# Fitting a minibinder to a poly A polymerase head domain-containing protein

The surface covered by the binder had two parts: a helical face, where hydrophobic side chains lay among polar ones, and a loop carrying two arginines and an aspartate. It belonged to a poly A polymerase head domain-containing protein from Alphaproteobacteria.

Target sequence: MNDNYTIVSLINNKVVKDIINFFERDSKELRLVGGCVRDAFLGRKTKDIDLAANAKPNEIIEILKKNKIKYELYGYKYGSVTAFIKNKKIQITSLRKDINQRGRDTNVIFTSDWKKDASRRDFTINSIYLSAEGKIYDYFNGQKDLYENKIKFIGKVQNRLEEDYLRIFRYYRFLGIFDIPKFSKQYERIIEINNLQAYNFLSNDIIRQEILKMFNMPFPLNCFYKKINGNEKEKREWLKNTINQFKKNNYKLGLNKCLNKLDLLK

Starting binder: MKKSKEDIKFDKEYLEYFKEKAKITREDIEELKKSGNPKVKEDIEKLEKLLEALEKLVEEGDPKKFSEAQLVVMLILQTLKRARKK

A model of the two together, with the target as the first chain:
């Protein structure tokens, strides 16, 4: 599991080192997190760099300005600042806790607590932090779940789904990370309980965007395991036809038909 | 298929989840009533009917109806969202 070469390459990336150093000079700690860390543990090359910052969003901006780094503020409301350094796009996100109040929009509260930031994330494997010195912070056993090819929600699954039904589609998408994922009977039952609600409460466009991401996973057939039957040739033909159908259809009509045919939620 | 120990535990935990949602919904209704806002009178009436439906499903305790119970929970949340914006 622990691919020392790709982890070492990630922390020794010149751009990563430079930006962490800028923050450390102002006594603000950054850690690598998310897909780049997950993929490094899997020995896979990562395109995107995500950093969690023990700094409020305005403090992130001040440090970037001080060091003459260009940035964009899409997502600033949620604590995210995108930095552009040496032709690399780096997402820097303040540590936060999401507050889901019954009948109200989700609010964000910034924190200095790394474990609270970890707990708001969806899956254990996406919540592993890595310091500039190579120290691993793994609050929810994400490394173990990676070794076991397991996609596991952080926290109580029903509560996580109630917060955001898109997490059902994200669960299926992340099964595509592994060539032989470990499937969960209990998650399948929870998803069946929630399938009608997911279709009723999510827009067709946001569901389509997740399905398109599934097609680009390392093992996209695993994203659709409940609905694909047949030998390897038949499965690959099904996938090719499904991709073509999604590319031909507009966001509203084609997606509904594809979701019903995929029956991921039954 | 036999009902395993894991299945029994799953069913019990999910039923407790619905019981908690009914409890919290009752509290939400009382908060709306205490607010005195006349614009939410119809929302309160709808919430009371939805709460009654949820409580009946909880009393039955039938796992085959958990999807129906979850739909009621989400209709409660939708109605609360509408009421609290008023």
């Amino acid at each position: 599991m622990n691919d020392n070469y790709t982890i070492v390459s990630l922390i020794n990336n010149k751009v990563v080192k430079d930006i962490i150093n800028f923050f450390e000079r102002d006594s603000k700690e950054l850690r690598l997190v998310g897909g780049c860390v997950r993929d490094a543990f899997l020995g896979r090359k990562t395109k995107d760099i995500d950093l969690a910052a023990n700094a409020k969003p305005n403090e992130i901006i001040e440090i970037l300005k001080k060091n003459k780094i260009k940035y964009e503020l899409y997502g600033y409301k949620y604590g995210s600042v995108t930095a552009f350094i040496k032709n690399k796009k780096i997402q820097i996100t303040s540590l936060r806790k999401d507050i889901n109040q019954r009948g109200r929009d989700t609010n964000v509260i910034f924190t200095s607590d790394w474990k609270k930031d970890a707990s708001r994330r969806d899956f254990t494997i996406n919540s592993i932090y890595l310091s500039a010195e190579g120290k691993i912070y793994d609050y929810f056993n994400g490394q173990k779940d990676l070794y076991e090819n397991k996609i596991k929600f952080i926290g109580k699954v029903q509560n996580r789904l109630e917060e955001d039904y898109l997490r059902i589609f994200r669960y299926y998408r992340f099964l595509g990370i592994f060539d032989i994922p470990k499937f969960s009977k209990q998650y399948e039952r929870i998803i069946e309980i929630n399938n009608l609600q997911a279709y009723n409460f999510l827009s067709n466009d946001i569901i389509r965007q997740e399905i398109l991401k599934m097609f680009n996973m390392p093992f996209p057939l695993n994203c659709f395991y409940k609905k694909i039957n047949g030998n390897e040739k038949e499965k690959r033909e099904w996938l090719k036809n499904t991709i073509n159908q999604f590319k031909k259809n507009n966001y509203k009509l084609g997606l509904n038909k594809c979701l019903n045919k995929l029956d991921l939620l039954k | 298929m036999k009902k395993s120990k894991e299945d029994i535990k799953f069913d019990k935990e999910y039923l407790e989840y619905f019981k908690e949602k009914a409890k919290i919904t009752r509290e939400d209704i009382e908060e709306l009533k205490k607010s005195g806002n006349p614009k939410v009178k119809e929302d309160i009436e709808k919430l009371e009917k939805l709460l009654e439906a949820l409580e009946k499903l909880v009393e039955e305790g039938d796992p085959k109806k958990f999807s129906e119970a979850q739909l009621v929970v989400m209709l409660i949340l939708q109605t609360l969202k509408r009421a609290r914006k008023k």

The binder laid helices 1 and 3 across the target's helical face, around Gln158 and Ile193, and reached its loop at Arg102 to Asp105. The binder had 86 residues, so every number above 100 here belongs to the target. All structures and outcomes came from computation, with nothing measured in a laboratory. Each mutant was built on, and compared with, the running best, initially the starting design.

## 1. Q70Y and K81Q

The first mutant, Q70Y with K81Q in helix 3, ranked far worse. Gln70 had hydrogen-bonded to Gln158 and Tyr165, and Lys81 had formed a salt bridge with Asp105. Losing those polar partnerships may have mattered, but the mutant could not be placed reliably on the target.

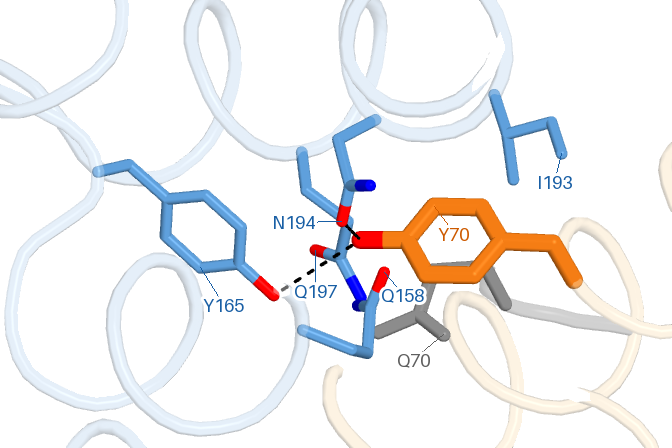
Q70Y, with the old side chain gray, the new one orange, and target residues including Gln158 and Tyr165 blue. These views use one predicted model apiece and draw its polar contacts as dashes; the description keeps to bonds found in a majority of the models.

## 2. Y14I and K81W

Pairing Y14I with K81W was computed to be strongly unfavorable. In helix 1, Tyr14 had hydrogen-bonded to Gln158 and rested against Ile193. Isoleucine lacks its hydroxyl, and tryptophan lacks the charge Lys81 offered Asp105. The new arrangement was too uncertain to interpret.

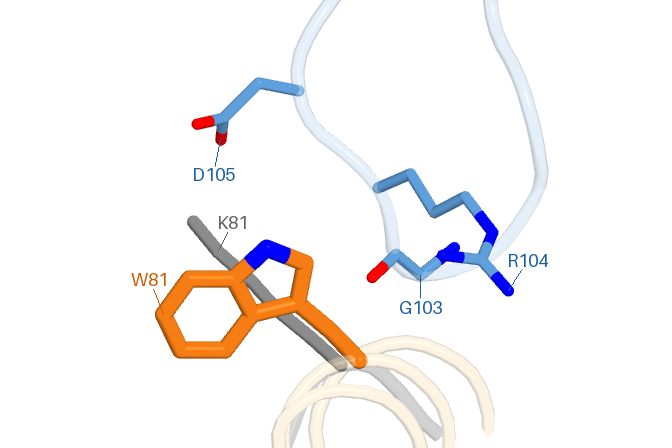
K81W, overlaid on the earlier pose, beside target Gly103, Arg104 and Asp105.

## 3. Y14N and Y17S

With Y14N and Y17S, the binder ranked far worse. Both helix 1 tyrosines had packed against Gln158, and Tyr17 had also hydrogen-bonded to Glu162. Small polar replacements perhaps could not span the gap, although no dependable pose emerged.

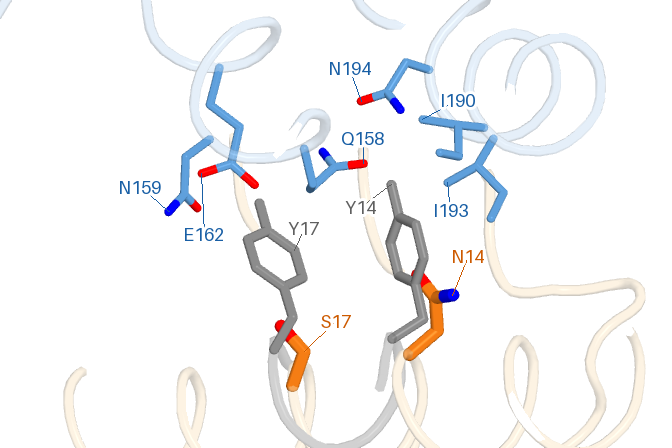
Y14N and Y17S near target Gln158, Glu162 and Ile193.

## 4. L80Y and K81Y

Two tyrosines in helix 3, L80Y and K81Y, ranked worse. Leu80 had only grazed Arg102 and Gly103, while Lys81 had paired with Asp105. Two rings might have crowded this loop, but their placement was uncertain.

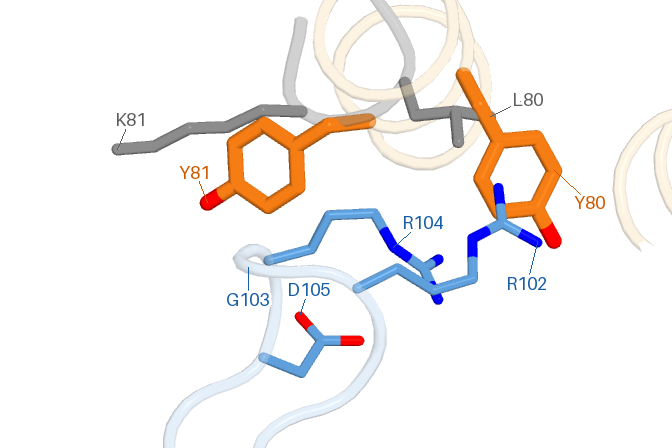
L80Y and K81Y at the target loop, Arg102 to Asp105.

## 5. F10W

The single substitution F10W was computed to be unfavorable. In helix 1, Phe10 had nestled among Gln186, Arg189, Ile190 and Ile193. Tryptophan may have been too large for that space, an inference without a trustworthy mutant pose behind it.

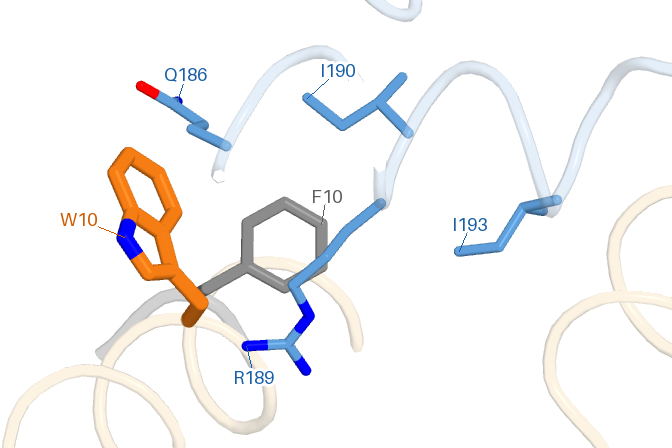
F10W among target Gln186, Arg189, Ile190 and Ile193.

## 6. K21Y and I76Q

Combining K21Y and I76Q ranked far worse, leaving the starting design as the running best. Lys21 in helix 1 had formed a salt bridge with Glu162, despite lying near positive Arg102, which Ile76 in helix 3 merely brushed. The mutant's position was unresolved, but tyrosine could not have kept that bridge.

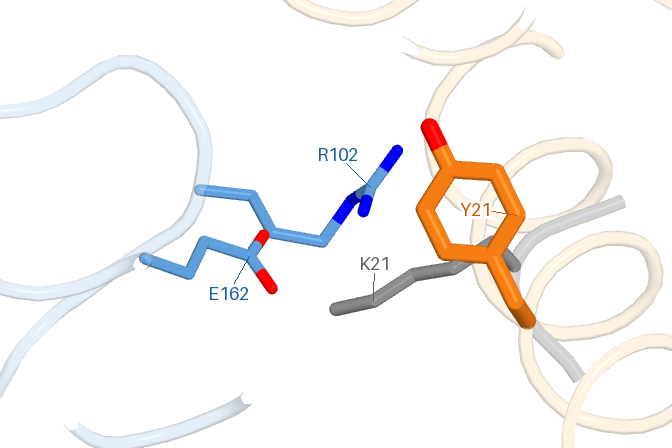
K21Y, overlaid on the earlier pose, with target Arg102 and Glu162.

## 7. R84W and K85R

At the end of helix 3, R84W with K85R ranked better and became the running best. Arg84 had hydrogen-bonded to the Arg102 backbone but sat against another positive charge, Arg104. Tryptophan gave up the bond and kept the packing, plausibly relieving repulsion. Position 85, previously without a steady partner, gained a salt bridge to Asp105, so either substitution could have helped.

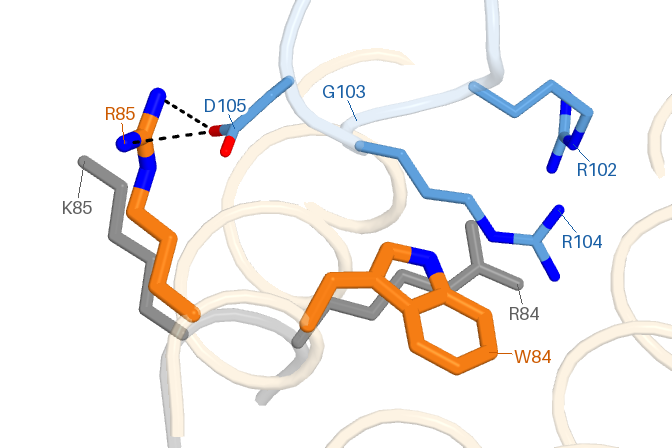
R84W and K85R beside target Arg102, Arg104 and Asp105.

## 8. L71M

On its own, L71M in helix 3 was computed to be favorable and was carried forward. Leucine had touched Gln197, whereas methionine reached Leu196 as well. Its longer, flexible chain probably fitted this surface more closely. The gain came even though the binder's Arg85 lost its salt bridge.

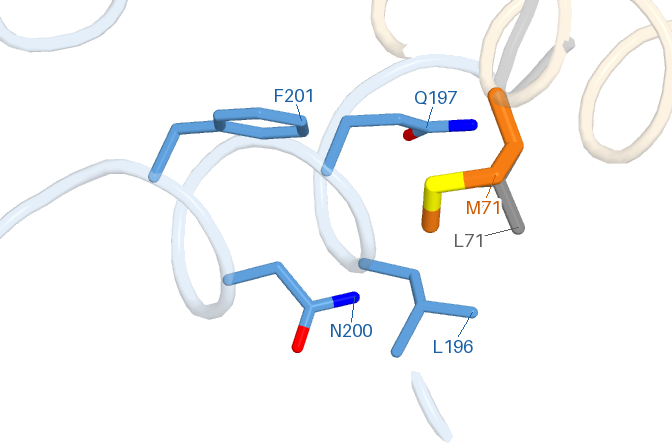
L71M with target Leu196, Gln197, Asn200 and Phe201.

## 9. F10V and Q78E

The mutant carrying F10V and Q78E ranked better, and both substitutions stayed. Val10 lost Ile193 but retained Gln186, Arg189 and Ile190. In helix 3, Glu78 leaned on Phe201 just as glutamine had. Those contacts did not explain the gain, though they showed that position 10 could do without a ring.

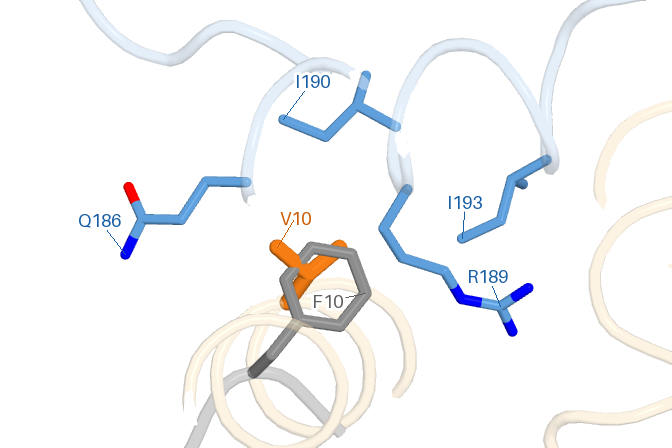
F10V among target Gln186, Arg189, Ile190 and Ile193.

## 10. D28E and S67H

Together, D28E and S67H were computed to be strongly unfavorable. Asp28 in helix 1 had formed a salt bridge with Arg102, yet glutamate, with the same charge, found no steady partner. Ser67 in helix 3 had hydrogen-bonded to the Ile193 backbone, while histidine only skimmed the surface. Both sites may have needed short side chains.

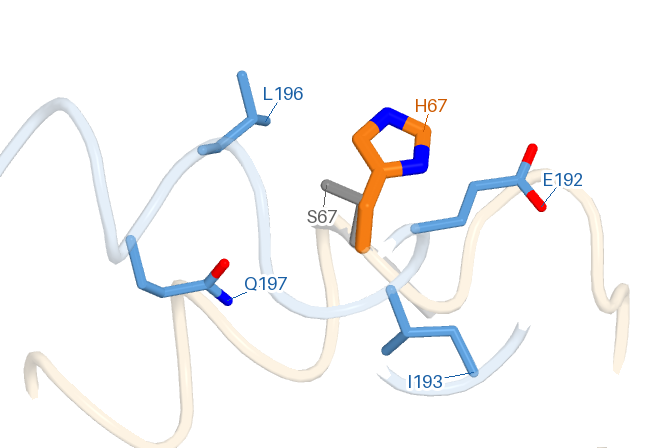
S67H near target Ile193, Leu196 and Gln197.

## 11. F66V

Shrinking a helix 3 side chain with F66V ranked worse. Both phenylalanine and valine contacted Ile193, but the smaller residue presumably covered less of it. Nearby, the binder's Pro63 lost a backbone hydrogen bond to Arg189.

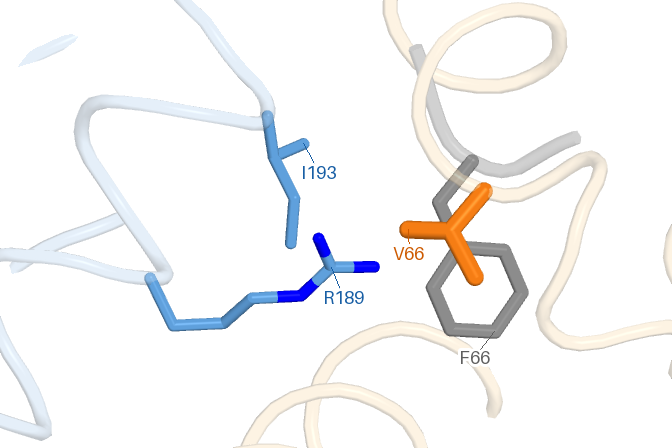
F66V beside target Arg189 and Ile193.

## 12. D7E and F66W

D7E with F66W left the ranking essentially unchanged, and neither was kept. Position 7 in helix 1 still lay against Arg189, and position 66 against Ile193. The larger ring seemed tolerated, without evident benefit in this pairing.

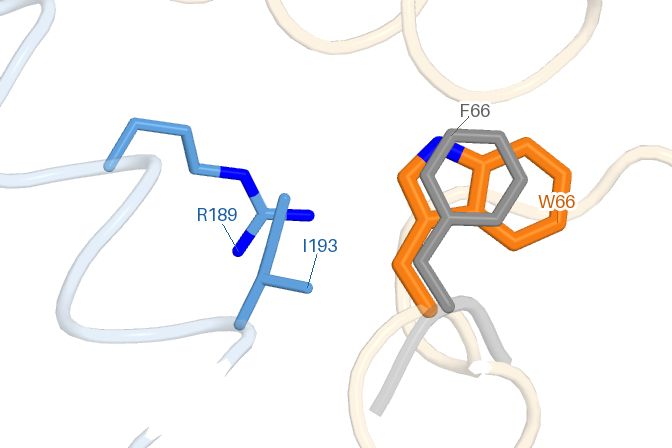
F66W beside target Arg189 and Ile193.

## 13. D28K and W84Y

The combination of D28K and W84Y was computed to be unfavorable. Asp28 had paired with Arg102 and Trp84 had rested on Arg104, but neither replacement held a steady contact. Lysine was probably repelled by Arg102, and tyrosine offered less ring surface. Their separate costs remained unknown.

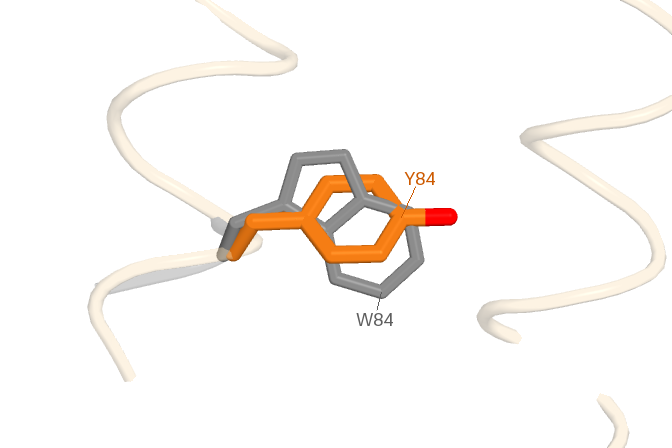
W84Y, with the old binder overlaid on the new pose and no target residue near enough to draw.

## 14. M71N

Next came M71N, which ranked worse. Where methionine had packed against Leu196 and Gln197, asparagine made only glancing contact with Gln197 and Asn200. Alongside the leucine comparison, this suggested that the site rewarded a long nonpolar side chain.

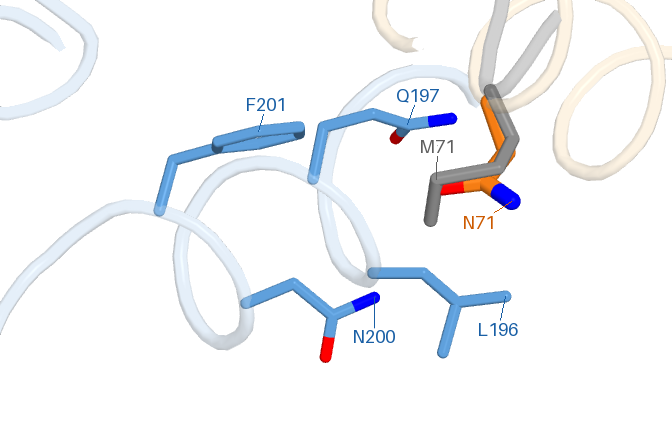
M71N with target Leu196, Gln197, Asn200 and Phe201.

## 15. E13D and L77I

Two conservative substitutions, E13D and L77I, were computed to be unfavorable. Shortening Glu13 in helix 1 removed a faint contact with Gln158. In helix 3, Leu77 had spanned Arg102 and Glu162, but isoleucine kept only Glu162, perhaps because it branches closer to the backbone.

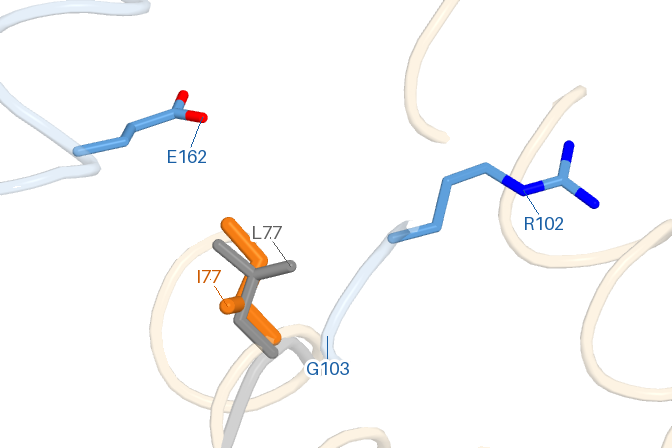
L77I near target Arg102, Gly103 and Glu162.

## 16. Y14M and F66Y

Introducing Y14M and F66Y gave a mutant that ranked better and became the running best. Met14 retained Gln158 and Ile193 but lost tyrosine's contact with Ile190 and its hydrogen bond to Asn194. Tyr66 stayed against Ile193. Elsewhere, the binder's Gln70 gained a hydrogen bond to Gln158, which may have helped, since contacts at the substituted positions offered no clear explanation.

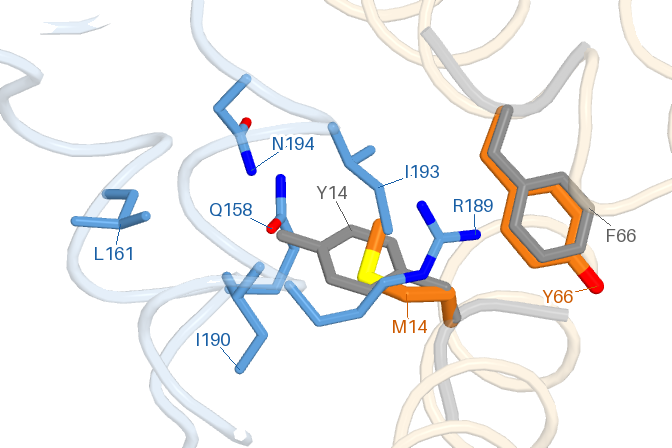
Y14M and F66Y around target Gln158, Ile190, Ile193 and Asn194.

## 17. Y17R and W84R

With two arginines, Y17R and W84R, the binder ranked worse. Arg17 stayed against Gln158, replaced tyrosine's hydrogen bond to Glu162 with a salt bridge, and hydrogen-bonded to Asn159. Arg84, however, lost tryptophan's packing against Gly103 and Arg104. Returning a positive charge to that spot may have outweighed any benefit at position 17.

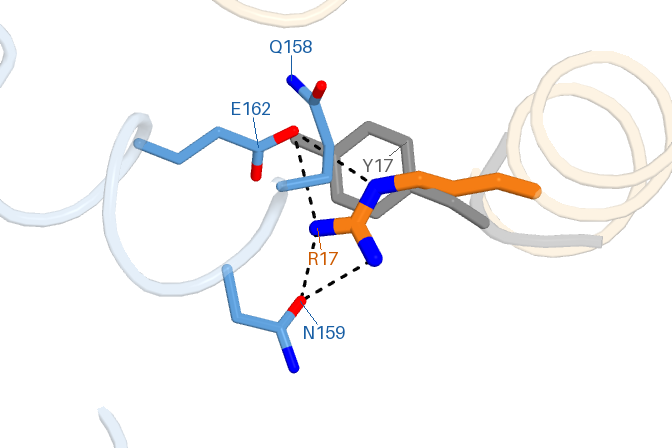
Y17R with target Gln158, Asn159 and Glu162.

## What the predictions favored

The overall best was mutant 16, which ranked far better than the start and had a confidently predicted interface. It carried F10V, Y14M, F66Y, L71M, Q78E, R84W and K85R.

Final binder: MKKSKEDIKVDKEMLEYFKEKAKITREDIEELKKSGNPKVKEDIEKLEKLLEALEKLVEEGDPKKYSEAQMVVMLILETLKRAWRK

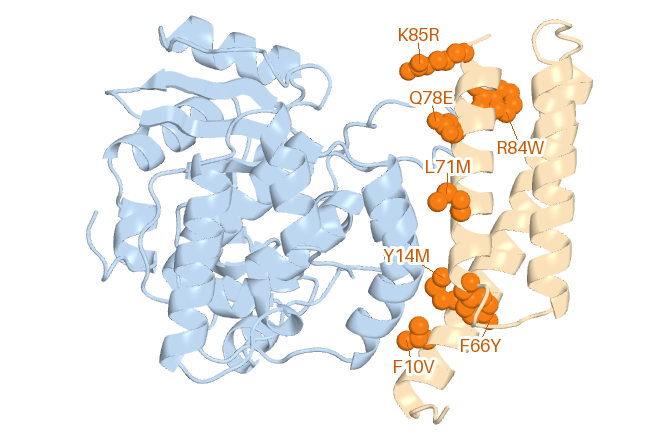
The final complex, with the target pale blue, the binder pale orange, and side chains differing from the start as orange spheres.

On the target's helical face, the predictions favored methionine at binder position 71, an aromatic ring at 66, and something smaller than tryptophan at 10. Single substitutions supported those preferences. In the final model, Met14 and Met74 added packing, while Tyr17, Ser67 and Gln70 supplied hydrogen bonds.

At the target's loop, where the evidence came from paired substitutions, they favored tryptophan at binder position 84, leucine at 77 and lysine at 81. Complementary charges completed the modelled interface: the binder's Asp28, Glu31 and Arg85 met Arg102, Arg104 and Asp105, respectively, while Asp11 and Lys21 met Arg189 and Glu162 on the helices.

The predictions argued against tryptophan at 10, valine at 66 and a short polar residue at 71. More tentatively, they disfavored small polar residues at 14 and 17, bulk at 67, and positive charge at 28 or 84, facing the target's arginines.